A nanobody against the N-terminal domain of a Sphingomonadaceae M17 peptidase

A phenylalanine on an arginine-rich helix marks this site on the target, an M17 family peptidase N-terminal domain-containing protein from Sphingomonadaceae. All structures and outcomes here are computational predictions, and no change in binding was measured.

The target: MDKTPLPAAGDVAVIGEWQDFQIDVIAGDLSTTEADILVAAICGQLTNAAQLGPGIAPLDRALRGALARLRSDGIFSGRWGETLFLSAPPPPINAAGVLMLGLGPTGPDLQFHLRRALRSAADHAAGFGAAHAAFGPANLDTGSPRFNDIATARSLLRGVLDICGLRPGKLQRWSFVAPPTEFEVTADKYRMALEGLTDH

The starting nanobody: QVQLVESGGGLVQAGGSLRLSCAASGYTFSLDGYGWYRQAPGKERELVAGIELSDGETYYADSVKGRFTISRDNAKNTVYLQMNSLKPEDTAVYYCAAFDYGARFVDYWGQGTQVTVSS

The predicted pose of the binder on its target:
Amino acid sequence: MDKTPLPAAGDVAVIGEWQDFQIDVIAGDLSTTEADILVAAICGQLTNAAQLGPGIAPLDRALRGALARLRSDGIFSGRWGETLFLSAPPPPINAAGVLMLGLGPTGPDLQFHLRRALRSAADHAAGFGAAHAAFGPANLDTGSPRFNDIATARSLLRGVLDICGLRPGKLQRWSFVAPPTEFEVTADKYRMALEGLTDH
Amino acid sequence: QVQLVESGGGLVQAGGSLRLSCAASGYTFSLDGYGWYRQAPGKERELVAGIELSDGETYYADSVKGRFTISRDNAKNTVYLQMNSLKPEDTAVYYCAAFDYGARFVDYWGQGTQVTVSS
Repeated sequence: MDKTPLPAAGDVAVIGEWQDFQIDVIAGDLSTTEADILVAAICGQLTNAAQLGPGIAPLDRALRGALARLRSDGIFSGRWGETLFLSAPPPPINAAGVLMLGLGPTGPDLQFHLRRALRSAADHAAGFGAAHAAFGPANLDTGSPRFNDIATARSLLRGVLDICGLRPGKLQRWSFVAPPTEFEVTADKYRMALEGLTDH
Repeated sequence: QVQLVESGGGLVQAGGSLRLSCAASGYTFSLDGYGWYRQAPGKERELVAGIELSDGETYYADSVKGRFTISRDNAKNTVYLQMNSLKPEDTAVYYCAAFDYGARFVDYWGQGTQVTVSS
């Protein structure tokens, strides 16, 4: 630890690479990550709509509270698979759009729905013509380590890979965004999850 | 335009078995998955088993792992829930659900079938 440099914002760990597609983990924060589309994962069990969890709160500050207002106004409920697209977000956001993705309440069925939710998000990004989509937080704001394990990461990966094998459009890169302090552990988790899918 | 019809519920003694069936009809080619939910009196509906149609991957709630098995018959558009080692806690109305990713967030539900497990 003491002799290893801390990861810098923007550092990239490749998880999987194919001829036309890459999955990676980026050290940083969605609010400053450069991509065509940012995918903001929102769990529906948040008891206070103004508290969007640490993984999304910086993005919402850059959006001047728009995500929290959409939730509190009942426009976006956060049910699993629910999407809402915000085009042309203001500076300093480095993307053409933000896709809110509902992951529903934290519970035992979360992992079953995660594959479908990520498939939907990847399909939307591909349909929008994105070459690069960045998803955050890579470690979901579930409030429980049980729902952020390797099986969780595997469900997220399966959803993205479903679209890459079916109708990727221009989508060539999918990034999971993690804070620099969690970057290496998160990258290791996603690598292990991918190995479990391929057996190779 | 998908219709789901459950059957196979009933009264069974603890330790017994039941097999639920869910026959799907109508516009089924766009479906991506099925789930079996249950709702006990005074409780929220919960997913107990799910199946992904693209590759057959299954999900089970911790409370039923090792006892319940979801499966399907491709030729008949029918999904099953084999319930073994039943406990009184499994008493609920069981619902079949079908999911259509192409239509995004369109869920189809059956009418439900009662399962009662006596001690």

Both chains are numbered sequentially, without an antibody numbering scheme. The target's Phe112 lay beside Arg115, Arg116 and Arg119, with Trp80 on a nearby loop. From the binder's CDR2, Glu52, Asp55 and Glu57 formed salt bridges among target Arg115, Arg119 and Arg158. Binder Leu47, Tyr59 and Phe99 surrounded Phe112, and framework Tyr37 hydrogen-bonded to target His113. Each mutant was made from, and compared with, the best design so far, the incumbent.

Y34N+F105L ranked lower. The binder's Tyr34, in CDR1, had only grazed target Phe112, while Phe105, in CDR3, had rested against target Gly81 and Glu82. The mutant could not be placed reliably, and the cost of losing either ring could not be separated from the other.

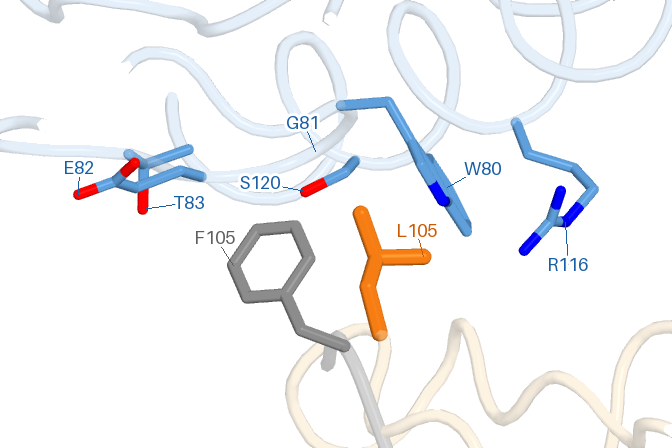
F105L near target Trp80, Gly81 and Glu82, with the old side chain gray, the new one orange and target residues blue. Dashes in these pictures mark polar contacts in a single prediction; the text follows the consensus of the predictions, so the two can differ.

The predicted effect of Y59R was negative. This CDR2 tyrosine had lain against target Pro108, Asp109 and Phe112 and hydrogen-bonded to the Pro108 backbone. No dependable pose emerged for arginine, which probably replaced the flat ring poorly and brought positive charge toward an already basic surface.

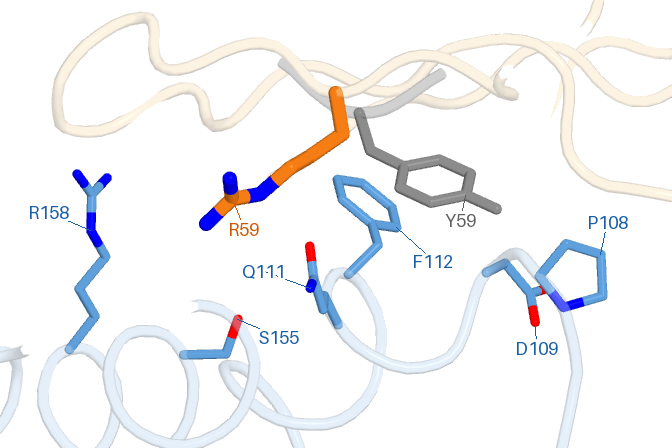
Y59R beside target Pro108, Asp109 and Phe112.

F99L+Y101F ranked far lower. In CDR3, Phe99 had spanned target Trp80, Phe112 and Arg116, and Tyr101 had leaned on Arg116 and Arg119. The mutant's placement was uncertain, so the loss could reflect the missing ring at 99, the missing hydroxyl at 101, or both.

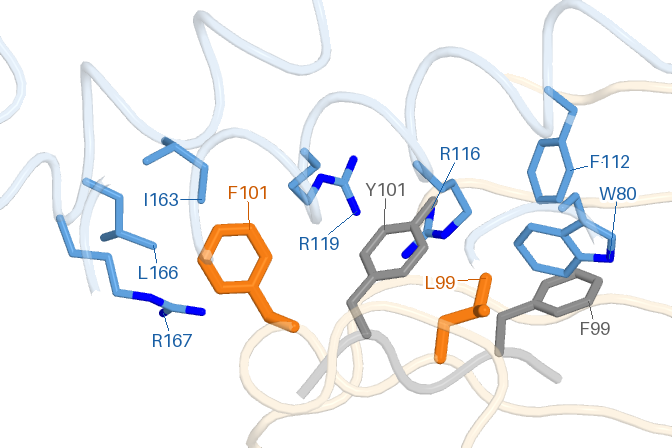
F99L+Y101F among target Trp80, Phe112, Arg116 and Arg119.

D32A+F105L ranked higher and became the incumbent. In CDR1, Ala32 merely brushed target Arg119, as the aspartate had. Leu105 gave up Glu82 but kept Gly81 and reached target Trp80, Arg116 and Ser120, suggesting a better fit between loop and helix, although binder Glu52 now lay near the like-charged target Asp162. Neither edit was isolated, but F105L was evidently acceptable with this partner, which cast suspicion on the earlier Y34N.

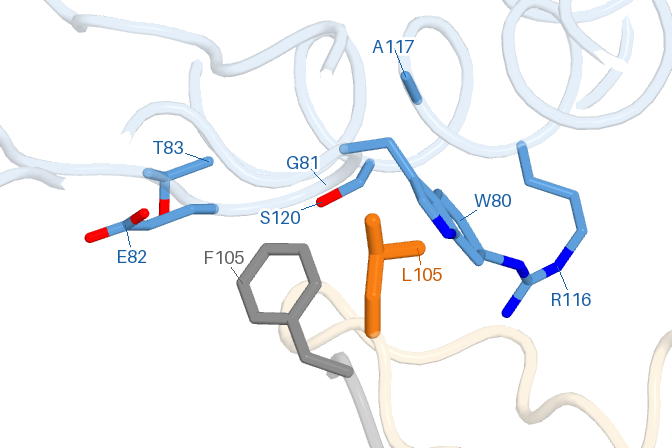
F105L with target Trp80, Gly81, Arg116 and Ser120.

For G102T+D107K, the predicted effect was strongly negative. These CDR3 residues had contributed little directly: Gly102 skimmed target Asp123, and Asp107 had no consistent partner. With no trustworthy model of the mutant, the contacts offered no explanation, though lost glycine flexibility or added positive charge might have mattered.

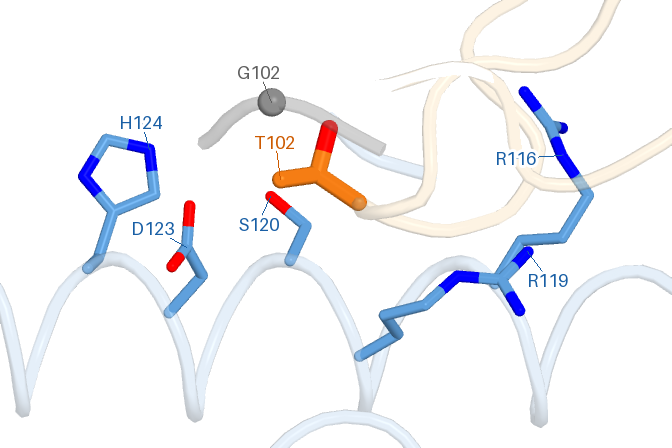
G102T, overlaid on the earlier design's pose, near target Arg119, Ser120 and Asp123.

S54R+Y59V also ranked much lower, with no reliable pose. In CDR2, Ser54 had been at the fringe of target Arg115 and Asp162, and Tyr59 had covered Asp109 and Phe112. An arginine beside Arg115 could be repelled, and valine would cover less of Phe112.

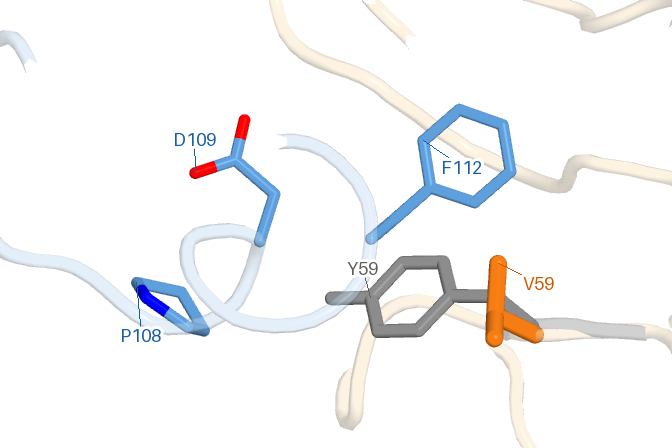
Y59V, superposed on the earlier design's pose, by target Pro108, Asp109 and Phe112.

L105V alone had a large negative predicted effect. Leucine had fitted among target Trp80, Gly81, Arg116 and Ser120, whereas the valine mutant could not be positioned with confidence. Valine branches right next to the backbone, which may have crowded this spot or altered the CDR3 conformation.

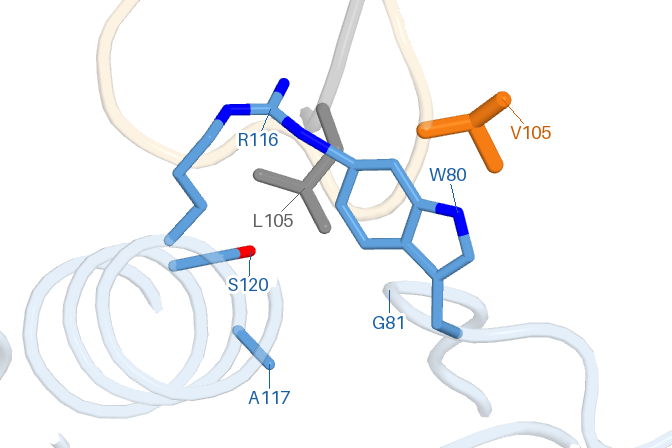
L105V, laid onto the earlier design's pose, with target Trp80, Gly81, Arg116 and Ser120.

L105N left the ranking essentially unchanged, and leucine stayed. Asparagine retained only the contact with target Trp80, while binder Tyr101 gained a hydrogen bond to the target's Asp162 backbone, perhaps compensating. Asparagine branches at the same atom as leucine, so shape seemed to matter more here than hydrophobicity.

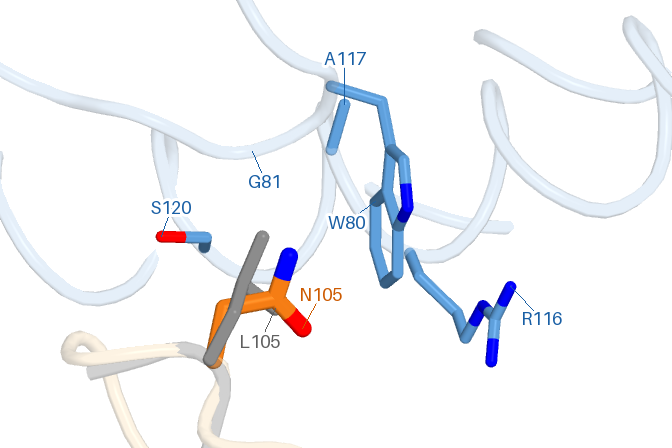
L105N near target Trp80, Gly81 and Arg116.

With D55E, the design ranked far lower. The CDR2 aspartate had formed a salt bridge with target Arg115, and glutamate yielded no convincing complex. Since the charge was conserved, the extra methylene presumably upset the bridge's geometry or the turn carrying it.

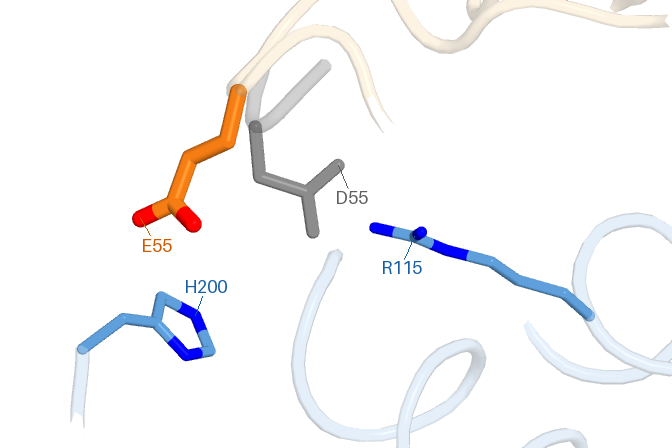
D55E, overlaid on the earlier design's pose, with target Arg115 and His200.

The predicted effect of G33A+L105M was positive, and both edits were carried forward. In CDR1, Gly33 had made no lasting contact, but the alanine methyl met target Phe112 and Arg116, plausibly filling a small gap. Met105 kept all of leucine's partners. Elsewhere, binder Phe99 reached target His113 and binder Asp62 bridged to target Arg146. The credit could not be divided between the edits.

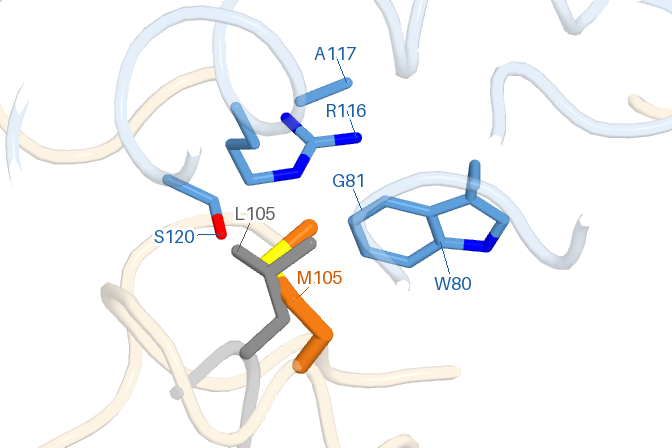
L105M among target Trp80, Gly81, Arg116 and Ser120.

G35D+G50D ranked far lower and gave no credible pose. Both glycines, in CDR1 and CDR2 respectively, had lightly touched target Phe112. They probably left room for its ring, and aspartates would put bulk and poorly solvated charge into that space.

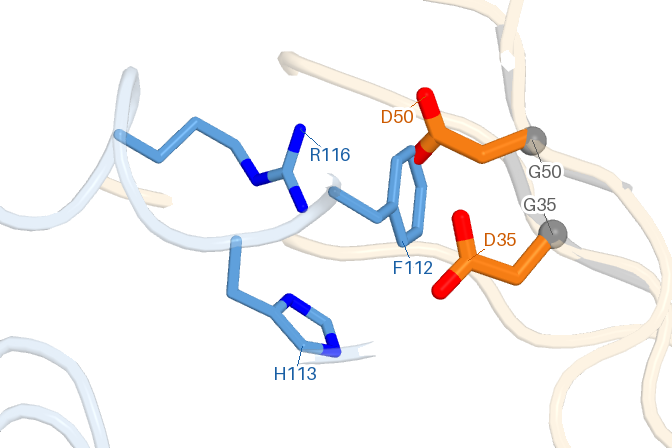
G35D+G50D, superposed on the earlier design's pose, around target Phe112, His113 and Arg116.

Y34W+Y59I had a strongly negative predicted effect. Binder Tyr34 had been marginal to target Phe112, while Tyr59 lay against Gln111 and Phe112, and the mutant's pose was doubtful. Every mutant replacing Tyr59 had now ranked lower, consistent with a need for its ring, although the tryptophan could also have been responsible here.

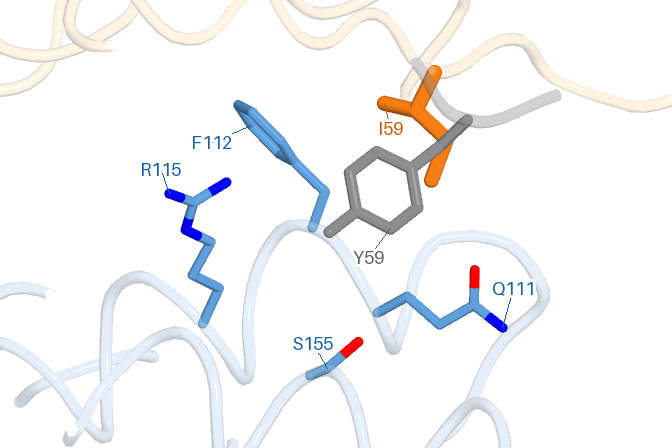
Y59I beside target Gln111, Phe112 and Arg115.

Y101Q ranked far higher and took over as the incumbent. The tyrosine had by then simply rested against target Arg119. Glutamine lay along both Arg116 and Arg119, hydrogen-bonding to the Arg116 backbone and to Arg119. Its slim chain and terminal amide apparently suited this polar stretch of helix better than a ring. Binder Tyr37 also gained a hydrogen bond to target Asp109, while the bridge from Asp62 to target Arg146 disappeared.

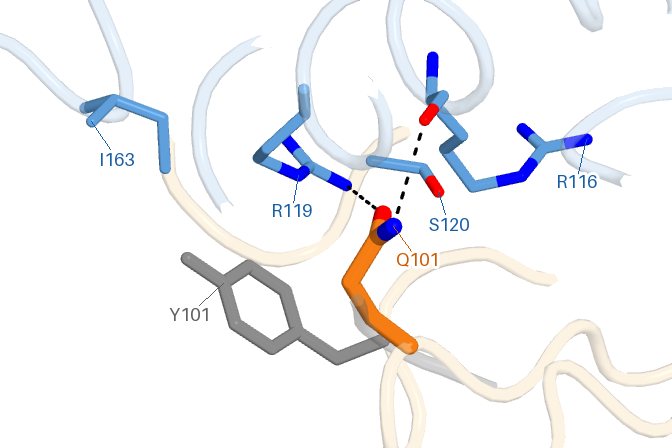
Y101Q with target Arg116, Arg119 and Ser120.

The predicted effect of S54D was negative. Aspartate turned the serine's hydrogen bond with target Arg115 into a salt bridge, and the backbone of binder Ala103 bonded to target Ser120. However, binder Glu52 lost its contacts with Arg115 and Arg119, and Tyr37 its bond to Asp109. Another carboxylate in this acidic loop may have competed with those already there.

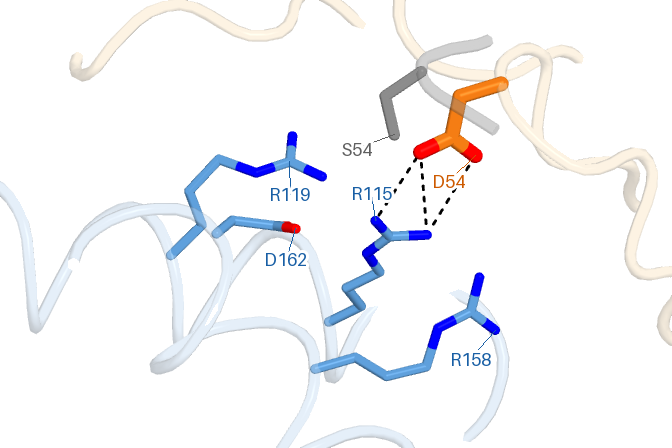
S54D near target Arg115, Arg119, Arg158 and Asp162.

Q101S+R104W ranked much lower. Ser101 scarcely reached target Arg119 and made neither of glutamine's hydrogen bonds. Also in CDR3, Arg104 had brushed target Arg79, and tryptophan found no stable partner. The bond from binder Tyr37 to target Asp109 was lost too. Serine's short reach seemed the likelier cause, though it was not tested alone.

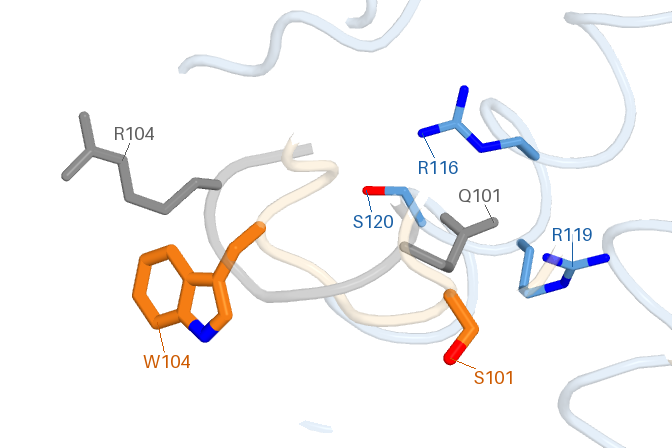
Q101S+R104W with target Arg116, Arg119 and Ser120.

Y34E+G50R ranked lower. Glu34 lost the tyrosine's faint contact with target Phe112, while Arg50 pressed against Phe112 and formed a salt bridge with target Asp109. The binder shifted, perhaps to accommodate the arginine. Its Tyr37 met target Pro108 but lost the bond to His113, Leu47 left Phe112, and Glu52 no longer lay against Arg115.

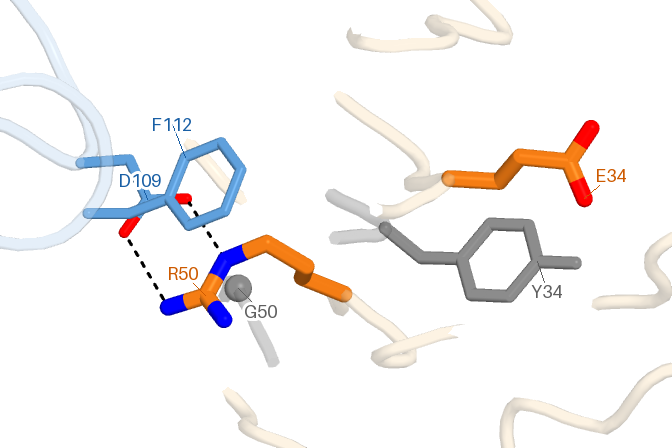
Y34E+G50R next to target Asp109 and Phe112.

The best design overall carried D32A+G33A+Y101Q+F105M and ranked far higher than the start, with a confidently predicted interface.

Its sequence: QVQLVESGGGLVQAGGSLRLSCAASGYTFSLAAYGWYRQAPGKERELVAGIELSDGETYYADSVKGRFTISRDNAKNTVYLQMNSLKPEDTAVYYCAAFDQGARMVDYWGQGTQVTVSS

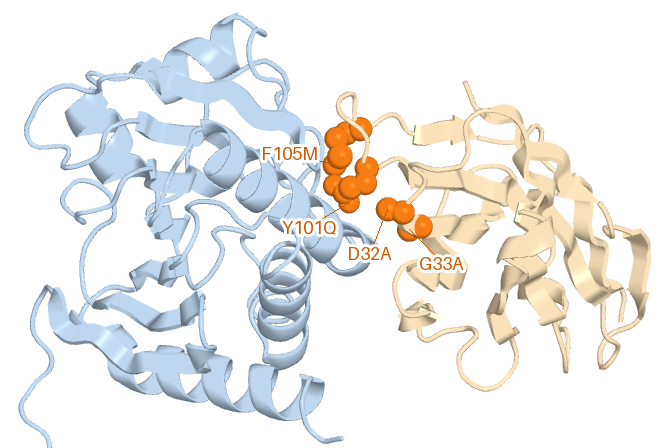
The final complex, with the target pale blue, the binder pale orange and side chains that differ from the start as orange spheres.

For this target, the predictions favor a largely nonpolar enclosure around Phe112, built from binder Ala33, Leu47, Tyr59 and Phe99, with glycines at 35 and 50 leaving space and Tyr37 bonding to target Asp109 and His113. Target Arg115, Arg119 and Arg158 are best met by the existing Glu52, Asp55 and Glu57, with a neutral serine at 54. The clearest single preference is at 101, for a glutamine long enough to hydrogen-bond at target Arg116 and Arg119. Beside the target's Trp80 loop, methionine or leucine suits 105 and asparagine is tolerated, while in the final model binder Asp107 bonds to Trp80 and Ala32 touches Arg116. The predictions argue against valine at 105, a longer acid at 55, an extra acid at 54, replacing Tyr59, and bulky or charged residues crowding Phe112, even when they bring a new salt bridge.